# Reading a Minibinder Interface on a Phosphoesterase

Target, Phosphoesterase (the sequence may be one domain of it): MSPAIRIGLISDTHNLVRPEALAALEGCAQIIHAGDICRPAVLDALAELAPLTVVRGNNDSGPRIDELPESTTLTVGGATIFVVHDIADVPRDLAGIDVVVTGHSHKPLVERRGDVLFVNPGSAGPRRFTLPVTLGVLTIGGGKIDARIVPLLD

Starting design, an 83-residue minibinder: MRLLYEFESLDPSKKFRIYIYEEDGRYYVVLKNARGETLIEQRYRRRRNLLGIARRVAAQRYSTRPYRDLRLRAARGPREALQ

Predicted starting complex, target first:
Amino acid sequence: MSPAIRIGLISDTHNLVRPEALAALEGCAQIIHAGDICRPAVLDALAELAPLTVVRGNNDSGPRIDELPESTTLTVGGATIFVVHDIADVPRDLAGIDVVVTGHSHKPLVERRGDVLFVNPGSAGPRRFTLPVTLGVLTIGGGKIDARIVPLLD
Amino acid sequence: MRLLYEFESLDPSKKFRIYIYEEDGRYYVVLKNARGETLIEQRYRRRRNLLGIARRVAAQRYSTRPYRDLRLRAARGPREALQ
């Protein structure tokens, strides 16, 4: 039985590179950033840990960030993952998609809608109001695709 | 979708191609392995620095830094957009 693949899901970092986030992402086979990165140094820190896939969010601008994609579809471990910053921009037709990853709301979510797993890792950036500070982990293996939300602060 | 550019890997140990398509004012960068399977597809708003984008897309799967061993195989779009 092949070991499960762990994919780090992080979003809405807003210029912040948290040591707790980097520690939680160690050992992931890939990292997906769902946008609102804001500072390129965040990308550099994440890329040191694992191959990095990133989409831009509404607050992302600047020379390097302006060349980021609006959305991406990637296949990892036999799972097809669609990534876009705002859930409002998810296509109506999700044929062939196993997982949808979004950000923007800062509200962690793991929800199955039909055969598609919807995941918002929440925000790993500065704490806002009563919202938690989190990231997510997607696990693919043994014919299963699961996600969990990882709190970064106590 | 209208095919604008096609790139191939020159590294014999890493066989893949990158295709760039246009549709409805968007640009799609598609990486396919040697078996023709799509591994990555990304949508972009702007037609600029498409070679640099292709190199970064290739790197997501095959390298830790921008992939430089790409050859333009076909061009049906303006070469200015590659810069």

Everything said here about structure or binding comes from computational prediction, not from measurement.

## Strand 3, strand 4 and the charge at E70

What happens if a positive charge is kept but its shape changes? The first candidate carries R26K. R26, on the binder's strand 3, lies against the target's E70 and forms a salt bridge with it. The mutation is expected to leave affinity about the same, so the starting design remains the current lead. K26 keeps the salt bridge but not the close packing, while the binder's R45 loses its own salt bridge to E70. Retaining the positive charge probably matters more here than the exact side chain.

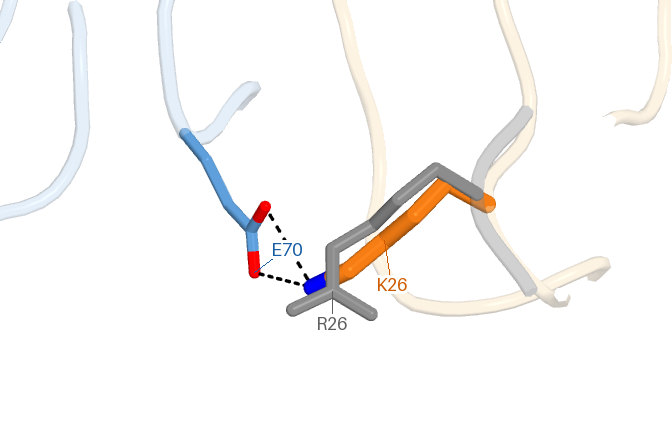
Close-up of R26K, with the old side chain in gray, the new one in orange and the target's E70 in blue. Each close-up shows one of several predicted models, with close polar atoms joined by dashes; a bond that most other predictions lack is treated as absent in the text.

Can several positions around that acid change at once? Take L39K + R43L + R45H + R61V. On strand 4, L39 pairs backbone to backbone with the target's T75, and R43 does the same with E70 and S71 while its side chain forms a salt bridge with E70. R45, in the following loop, also bridges to E70, and R61, on helix 1, hydrogen-bonds to the backbone of T75. This candidate is expected to reduce affinity, and the lead stands. The backbone pairings survive, but L43 cannot answer E70's charge, H45 only rests against E70, and V61 finds no steady partner. Lost positive charge is a likely contributor, though four mutations together cannot be separated.

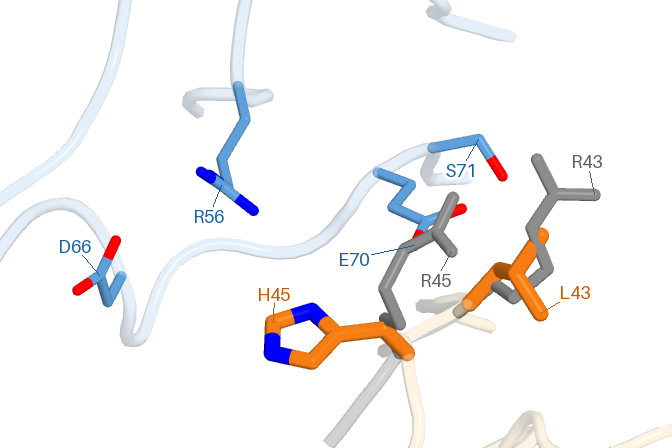
Close-up of R43L and R45H, with the target's R56, D66, E70 and S71.

So how much does R61 matter by itself? Try R61T alone, removing the side chain that hydrogen-bonds to the backbone of the target's T75. Predicted affinity hardly moves, and the current lead is unchanged. T61 makes no steady contact, while the binder's R45 now lies against E70. The lost hydrogen bond was probably worth little.

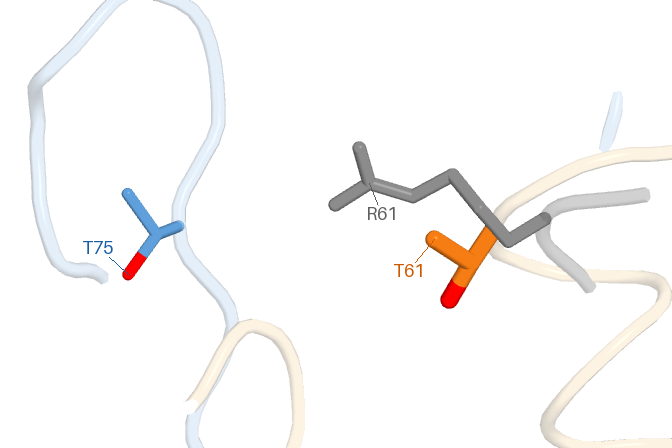
Close-up of R61T, with the target's T75.

## Position 44 and the E67–P69 stretch

What does a tyrosine offer that a lysine does not? Y44, on strand 4, lies across the target's E67, L68 and P69; the next candidate is Y44K. It is expected to reduce affinity greatly, so it is not carried forward. K44 does hydrogen-bond to the backbone of E67 and still touches P69, but contact with L68 is gone, and the binder's Q42 loses its hydrogen bond to T72. The likely cost is the aromatic ring, which a flexible lysine chain cannot replace.

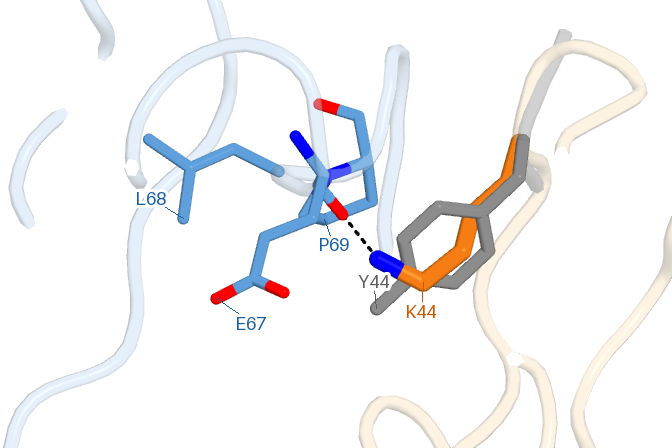
Close-up of Y44K, with the target's E67, L68 and P69.

Could a different ring work there, alongside changes elsewhere? Consider R26Y + E41K + Y44H + I53N. R26 and Y44 have the contacts already described. E41, on strand 4, pairs backbone to backbone with the target's T73 and makes a backbone hydrogen bond to T72; I53, on helix 1, only grazes E67. This candidate is expected to enhance affinity and becomes the current lead. H44 keeps P69 company and hydrogen-bonds to the backbone of E67, as does the side chain of N53. K41 keeps the T73 pairing, but Y26 has no steady contact, R45 exchanges its salt bridge with E70 for packing, and Q42 loses T72. The new polar contacts at E67 may help, but no single mutation can claim the gain.

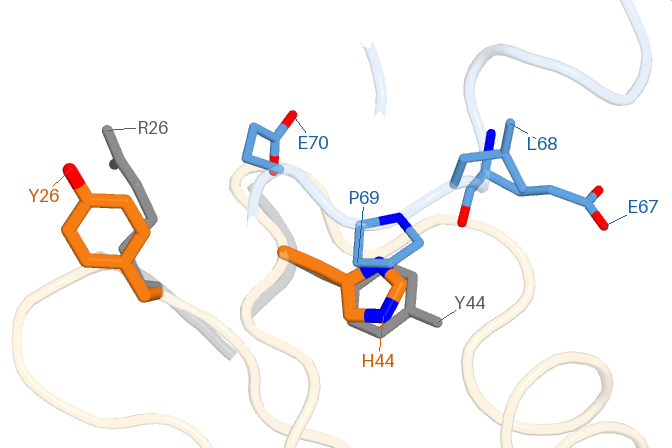
Close-up of Y44H and R26Y, with the target's E67, L68, P69 and E70.

## The strand 4 edge and its neighbors

What if an acid is placed beside an acid? The next candidate is L39I + K41E + N49D + R61L. In the current lead, L39 and K41 pair through their backbones with the target's T75 and T73, N49 in the loop hydrogen-bonds to E67 and lies against it, and R61 hydrogen-bonds to the backbone of T75. The combination is expected to reduce affinity, and the lead holds. Both strand pairings persist, E41 regains the bond to T72, and the binder's I40 now meets L74. However, L61 has no steady contact, and D49 sits near E67 with the same negative charge. That repulsion is a plausible reason, though not an isolated one.

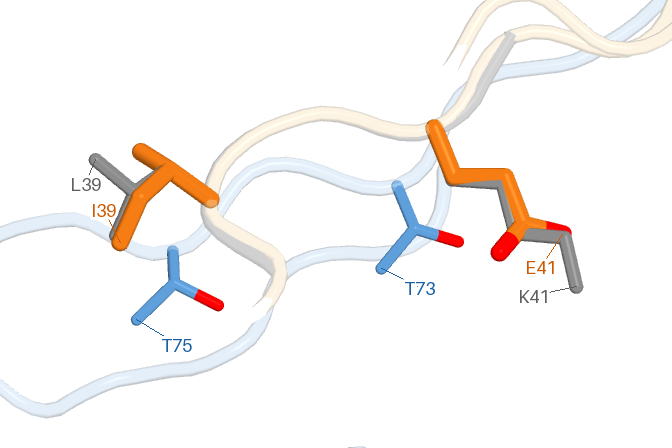
Close-up of K41E and L39I, with the target's T73 and T75.

Would bulkier side chains fill the surface better? Here the mutations are L39F + K41W + N53M + Q60H. The first two positions supply backbone pairs to T75 and T73, N53 hydrogen-bonds to the backbone of E67, and Q60, on helix 1, hydrogen-bonds to the target's Q30 and T53 while resting on P51. A large reduction in affinity is expected, and the lead is kept. The predicted placement is too uncertain for new contacts to be read. Added bulk may be disruptive, but which mutation is responsible stays open.

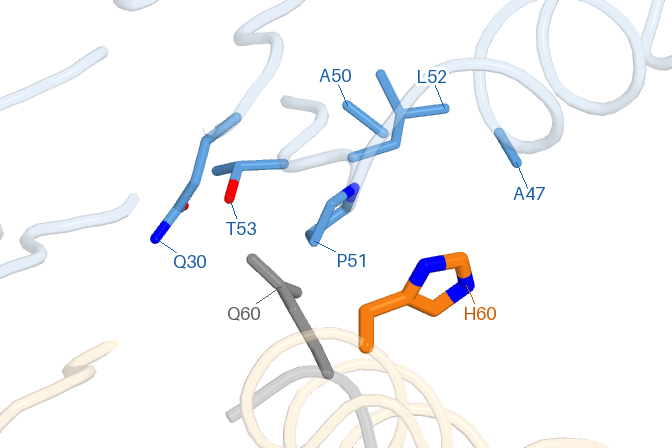
Close-up of Q60H, with the target's Q30, A47, A50, P51, L52 and T53.

Can a side chain matter when only its backbone touches the target? L39Q tests this at the residue paired with T75. Affinity is expected to be enhanced, and this candidate is the new current lead. Q39 keeps exactly the same backbone pairing and gains no side-chain partner on the target. The contacts therefore do not explain the improvement; a polar side chain may simply suit this position better than a greasy one.

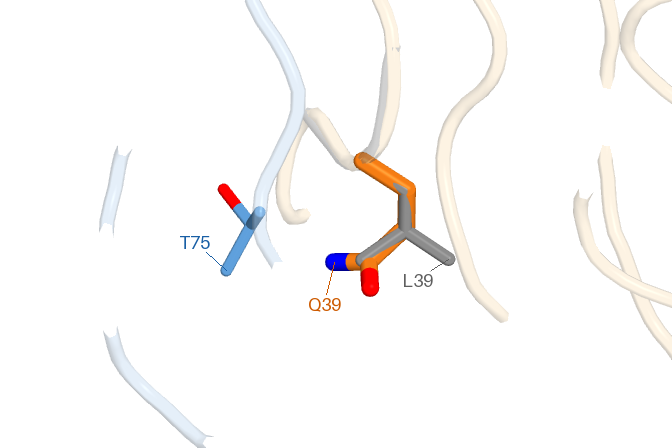
Close-up of L39Q, with the target's T75.

What if more hydrophobic surface is offered instead? Look at L3F + Q39L + I40L + L82R. L3 on strand 1 and L82 on helix 2 have no steady target contact, Q39 pairs with T75, and I40 on strand 4 skims T72, T73 and L74. The set is expected to reduce affinity and is set aside. L40 gains firmer contact with T72 and L74, and L39 keeps its pairing, but R48 pulls away from D66, and Q60 swaps its bonds to Q30 and T53 for one to the backbone of L52. Losing the polar Q39 may contribute, since the extra greasy contact does not compensate.

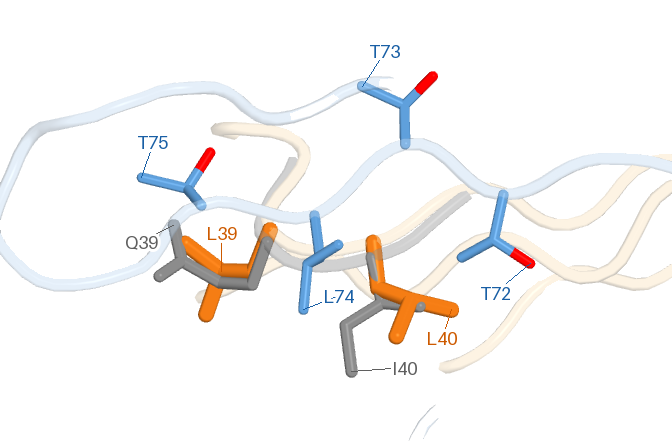
Close-up of Q39L and I40L, with the target's T72, T73, L74 and T75.

## The arginines facing the target's acids

How much does the binder depend on its arginines? The next candidate has R43Y + H44Q + R48E + R65Q. R43 pairs through its backbone with E70 and S71, and H44 contacts E67 and P69. Two loop arginines complete the set: R48 lies along D66 and E67 with a salt bridge to D66, and R65 rests on the target's E48 and hydrogen-bonds to its backbone. Affinity is expected to fall sharply, so the lead remains. No reliable placement emerges from which to read contacts. Removing three positive charges, and making one negative, probably suits an acidic surface badly, but the changes are not separated.

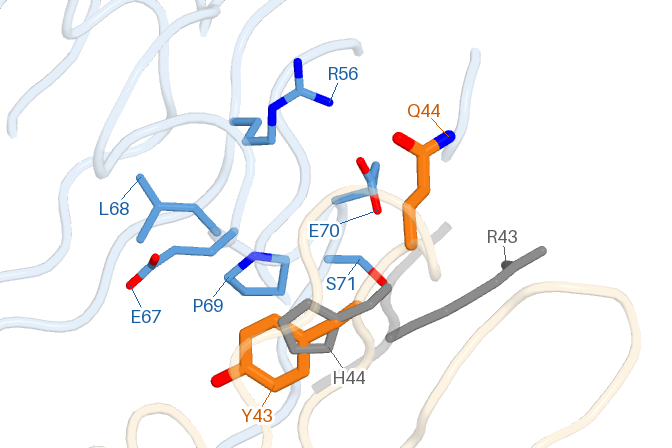
Close-up of H44Q and R43Y, the variant laid onto the earlier design's pose, with the target's R56, E67, L68, P69, E70 and S71.

Does bringing tyrosine back to position 44 help? It arrives in Y26N + H44Y + N49D + Q60N. Y26 has no steady contact, H44 meets E67 and P69, N49 bonds to E67, and Q60 bonds to Q30 and T53. This group is expected to reduce affinity; the lead is not replaced. Y44 again covers E67, L68 and P69, and Q42 reaches T72. Yet N26 stays without a contact, N60 reaches only the backbone of L52, R45 loses a backbone hydrogen bond to E70, and D49 faces E67 with like charge. That repulsion may outweigh the regained tyrosine contacts.

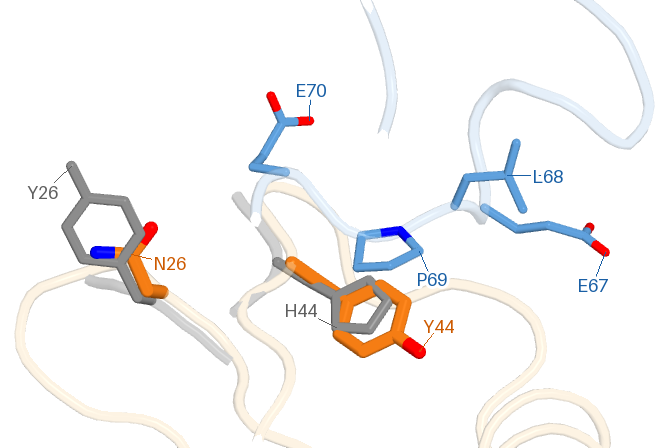
Close-up of H44Y and Y26N, with the target's E67, L68, P69 and E70.

## Helix 1 beside P51–T53

Is a longer, charged side chain better at position 60? Q60R replaces the glutamine that bonds to the target's Q30 and T53. It is expected to reduce affinity, and the lead stays. R60 actually touches more: P51, L52 and T53, with hydrogen bonds to T53 and to the backbone of L52. But Q30 is lost, as is R45's backbone bond to E70. More contact is not automatically better; the larger, charged side chain may fit less comfortably.

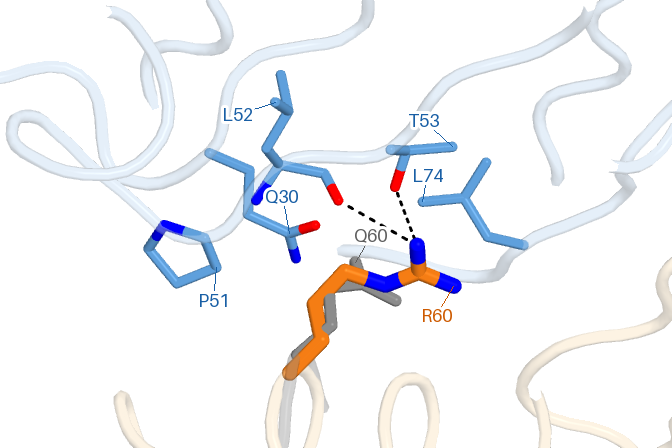
Close-up of Q60R, with the target's Q30, P51, L52, T53 and L74.

What if strand 4 and its loop turn greasier? The candidate is K41F + Q42F + R45M + R48K. K41 pairs with T73, Q42 rests on P69, R45 makes a backbone hydrogen bond to E70, and R48 holds D66 by a salt bridge while lying along E67. Affinity is expected to drop heavily, leaving the lead in place. The pose is too uncertain to show new contacts. Swapping polar and charged side chains for hydrophobic ones near acids is a likely problem, though unassigned to any one mutation.

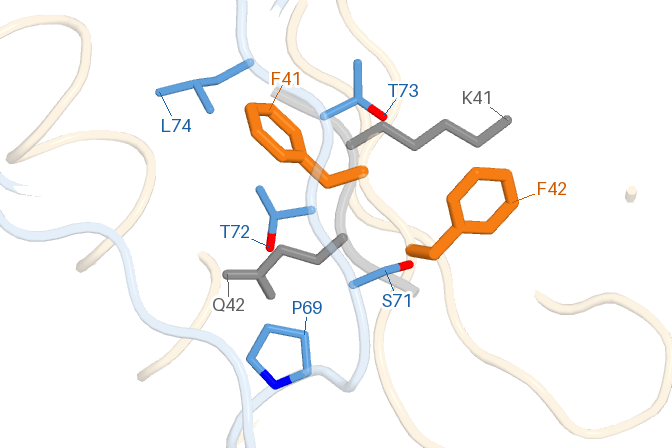
Close-up of Q42F and K41F, the variant laid onto the earlier design's pose, with the target's P69, S71, T72, T73 and L74.

If threonine was tolerated at position 61, is glutamate? In the current lead R61 only skims T75, and R61E reverses its charge. The change is expected to reduce affinity, so the lead is retained. E61 makes no steady contact. K41 gains hydrogen bonds to T72 and the backbone of T73, but Q39 loses its pairing with T75 and R45 its backbone bond to E70. A negative charge is probably unwelcome near a target surface rich in acids.

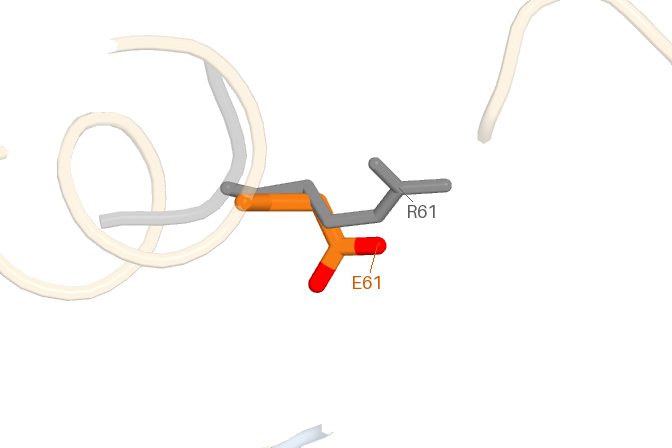
Close-up of R61E, the old binder laid onto the new pose, with no target residue close enough to be drawn.

## The loop at D66, and position 60 again

What does R46 contribute? It appears in Q39L + K41E + H44Q + R46L. This loop arginine forms a salt bridge with the target's D66, despite lying near the target's like-charged R56; the other three positions have the contacts already met. The candidate is expected to reduce affinity strongly and is not adopted. L39 and E41 keep their pairings, E41 adds T72, and Q42 touches T72 too. But L46 and Q44 merely skim the target, R48 leaves D66 and E67, and Q60 loses Q30. Losing the charge opposite D66 is one likely cost among four changes.

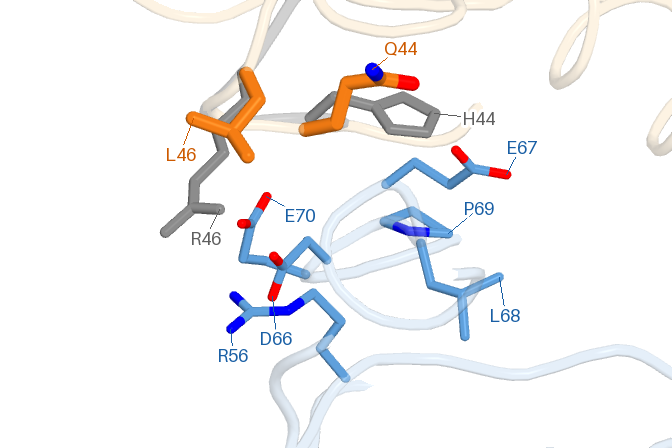
Close-up of H44Q and R46L, with the target's R56, D66, E67, L68, P69 and E70.

Then can position 60 shrink? Q60S removes the side chain bonded to Q30 and T53. Predicted affinity is about the same, and the lead remains. S60 just brushes P51. The glutamine's hydrogen bonds therefore seem to add little, and a small polar residue is tolerated.

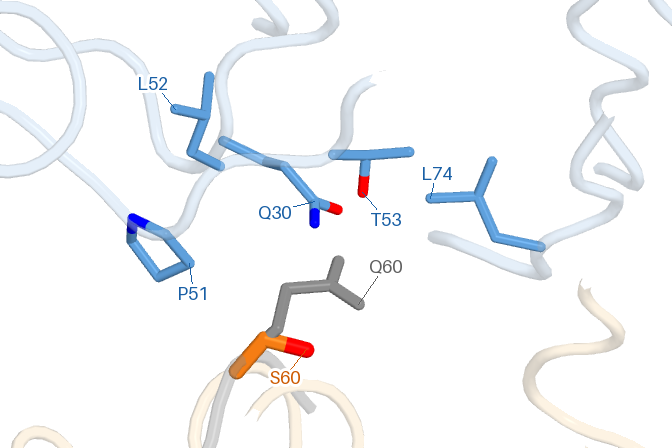
Close-up of Q60S, with the target's Q30, P51, L52, T53 and L74.

What if two loop arginines become histidines? Take K41E + R46H + Q60R + R65H, where K41 pairs with T73, R46 bridges to D66, Q60 bonds to Q30 and T53, and R65 engages E48. A large loss of affinity is expected, and the lead is unchanged. E41 adds a bond to T72, and R45 swaps its backbone bond to E70 for a salt bridge. Meanwhile H46 only skims D66, R60 rests on P51, and H65 has no steady contact. Weaker positive charge near D66 and E48 is a plausible cause, not an isolated one.

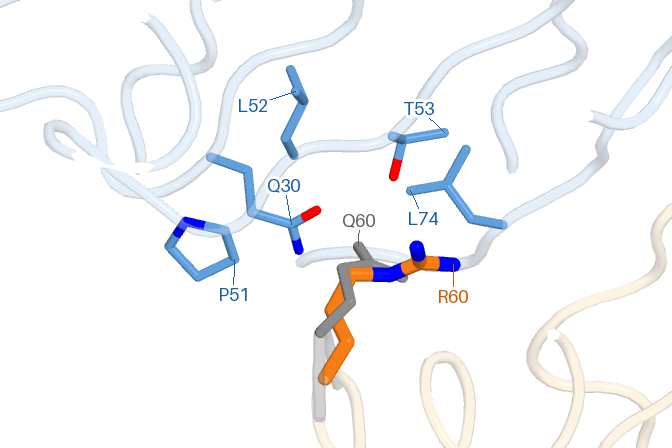
Close-up of Q60R, with the target's Q30, P51, L52, T53 and L74.

## The whole interface

The best design overall is the one carrying R26Y + E41K + Y44H + I53N + L39Q, and it is expected to enhance affinity over the start.

Final design: MRLLYEFESLDPSKKFRIYIYEEDGYYYVVLKNARGETQIKQRHRRRRNLLGNARRVAAQRYSTRPYRDLRLRAARGPREALQ

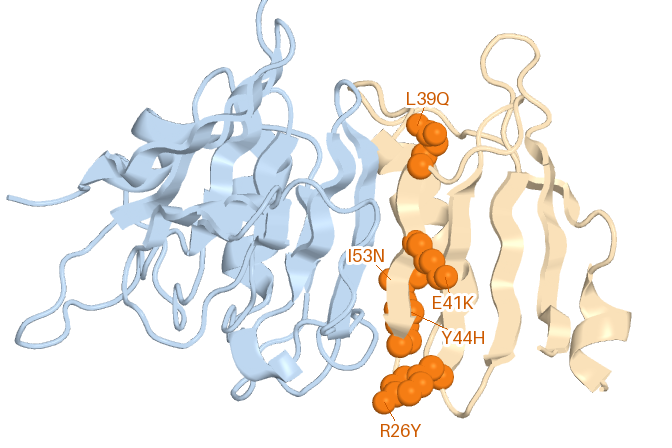
The whole final complex, target in pale blue and binder in pale orange, with the side chains that differ from the start as orange spheres.

## What this target wants from a binder

The predictions favor a strand 4 that pairs along the target's E70–T75 strand, with positively charged side chains around it. R43, R45, R46, R48, R56 and R65 lie near the acids E48, D66, E67 and E70. Groups that remove several of these arginines fare badly, though no single loss was tested there.

At position 44, an aromatic side chain is favored: lysine alone does great harm, and glutamine appears only in groups that do poorly. Asparagine suits position 49, beside E67; aspartate there brings like charge, and both groups containing it fare worse. N53 offers another bond to E67, but its value was never isolated.

Position 39 favors glutamine over leucine, for reasons the contacts do not show. Position 60 accepts glutamine or serine but not arginine, and position 61 accepts threonine but not glutamate. Above all, the predictions advise against adding negative charge near the target's acids, and against counting contacts as if each one must help.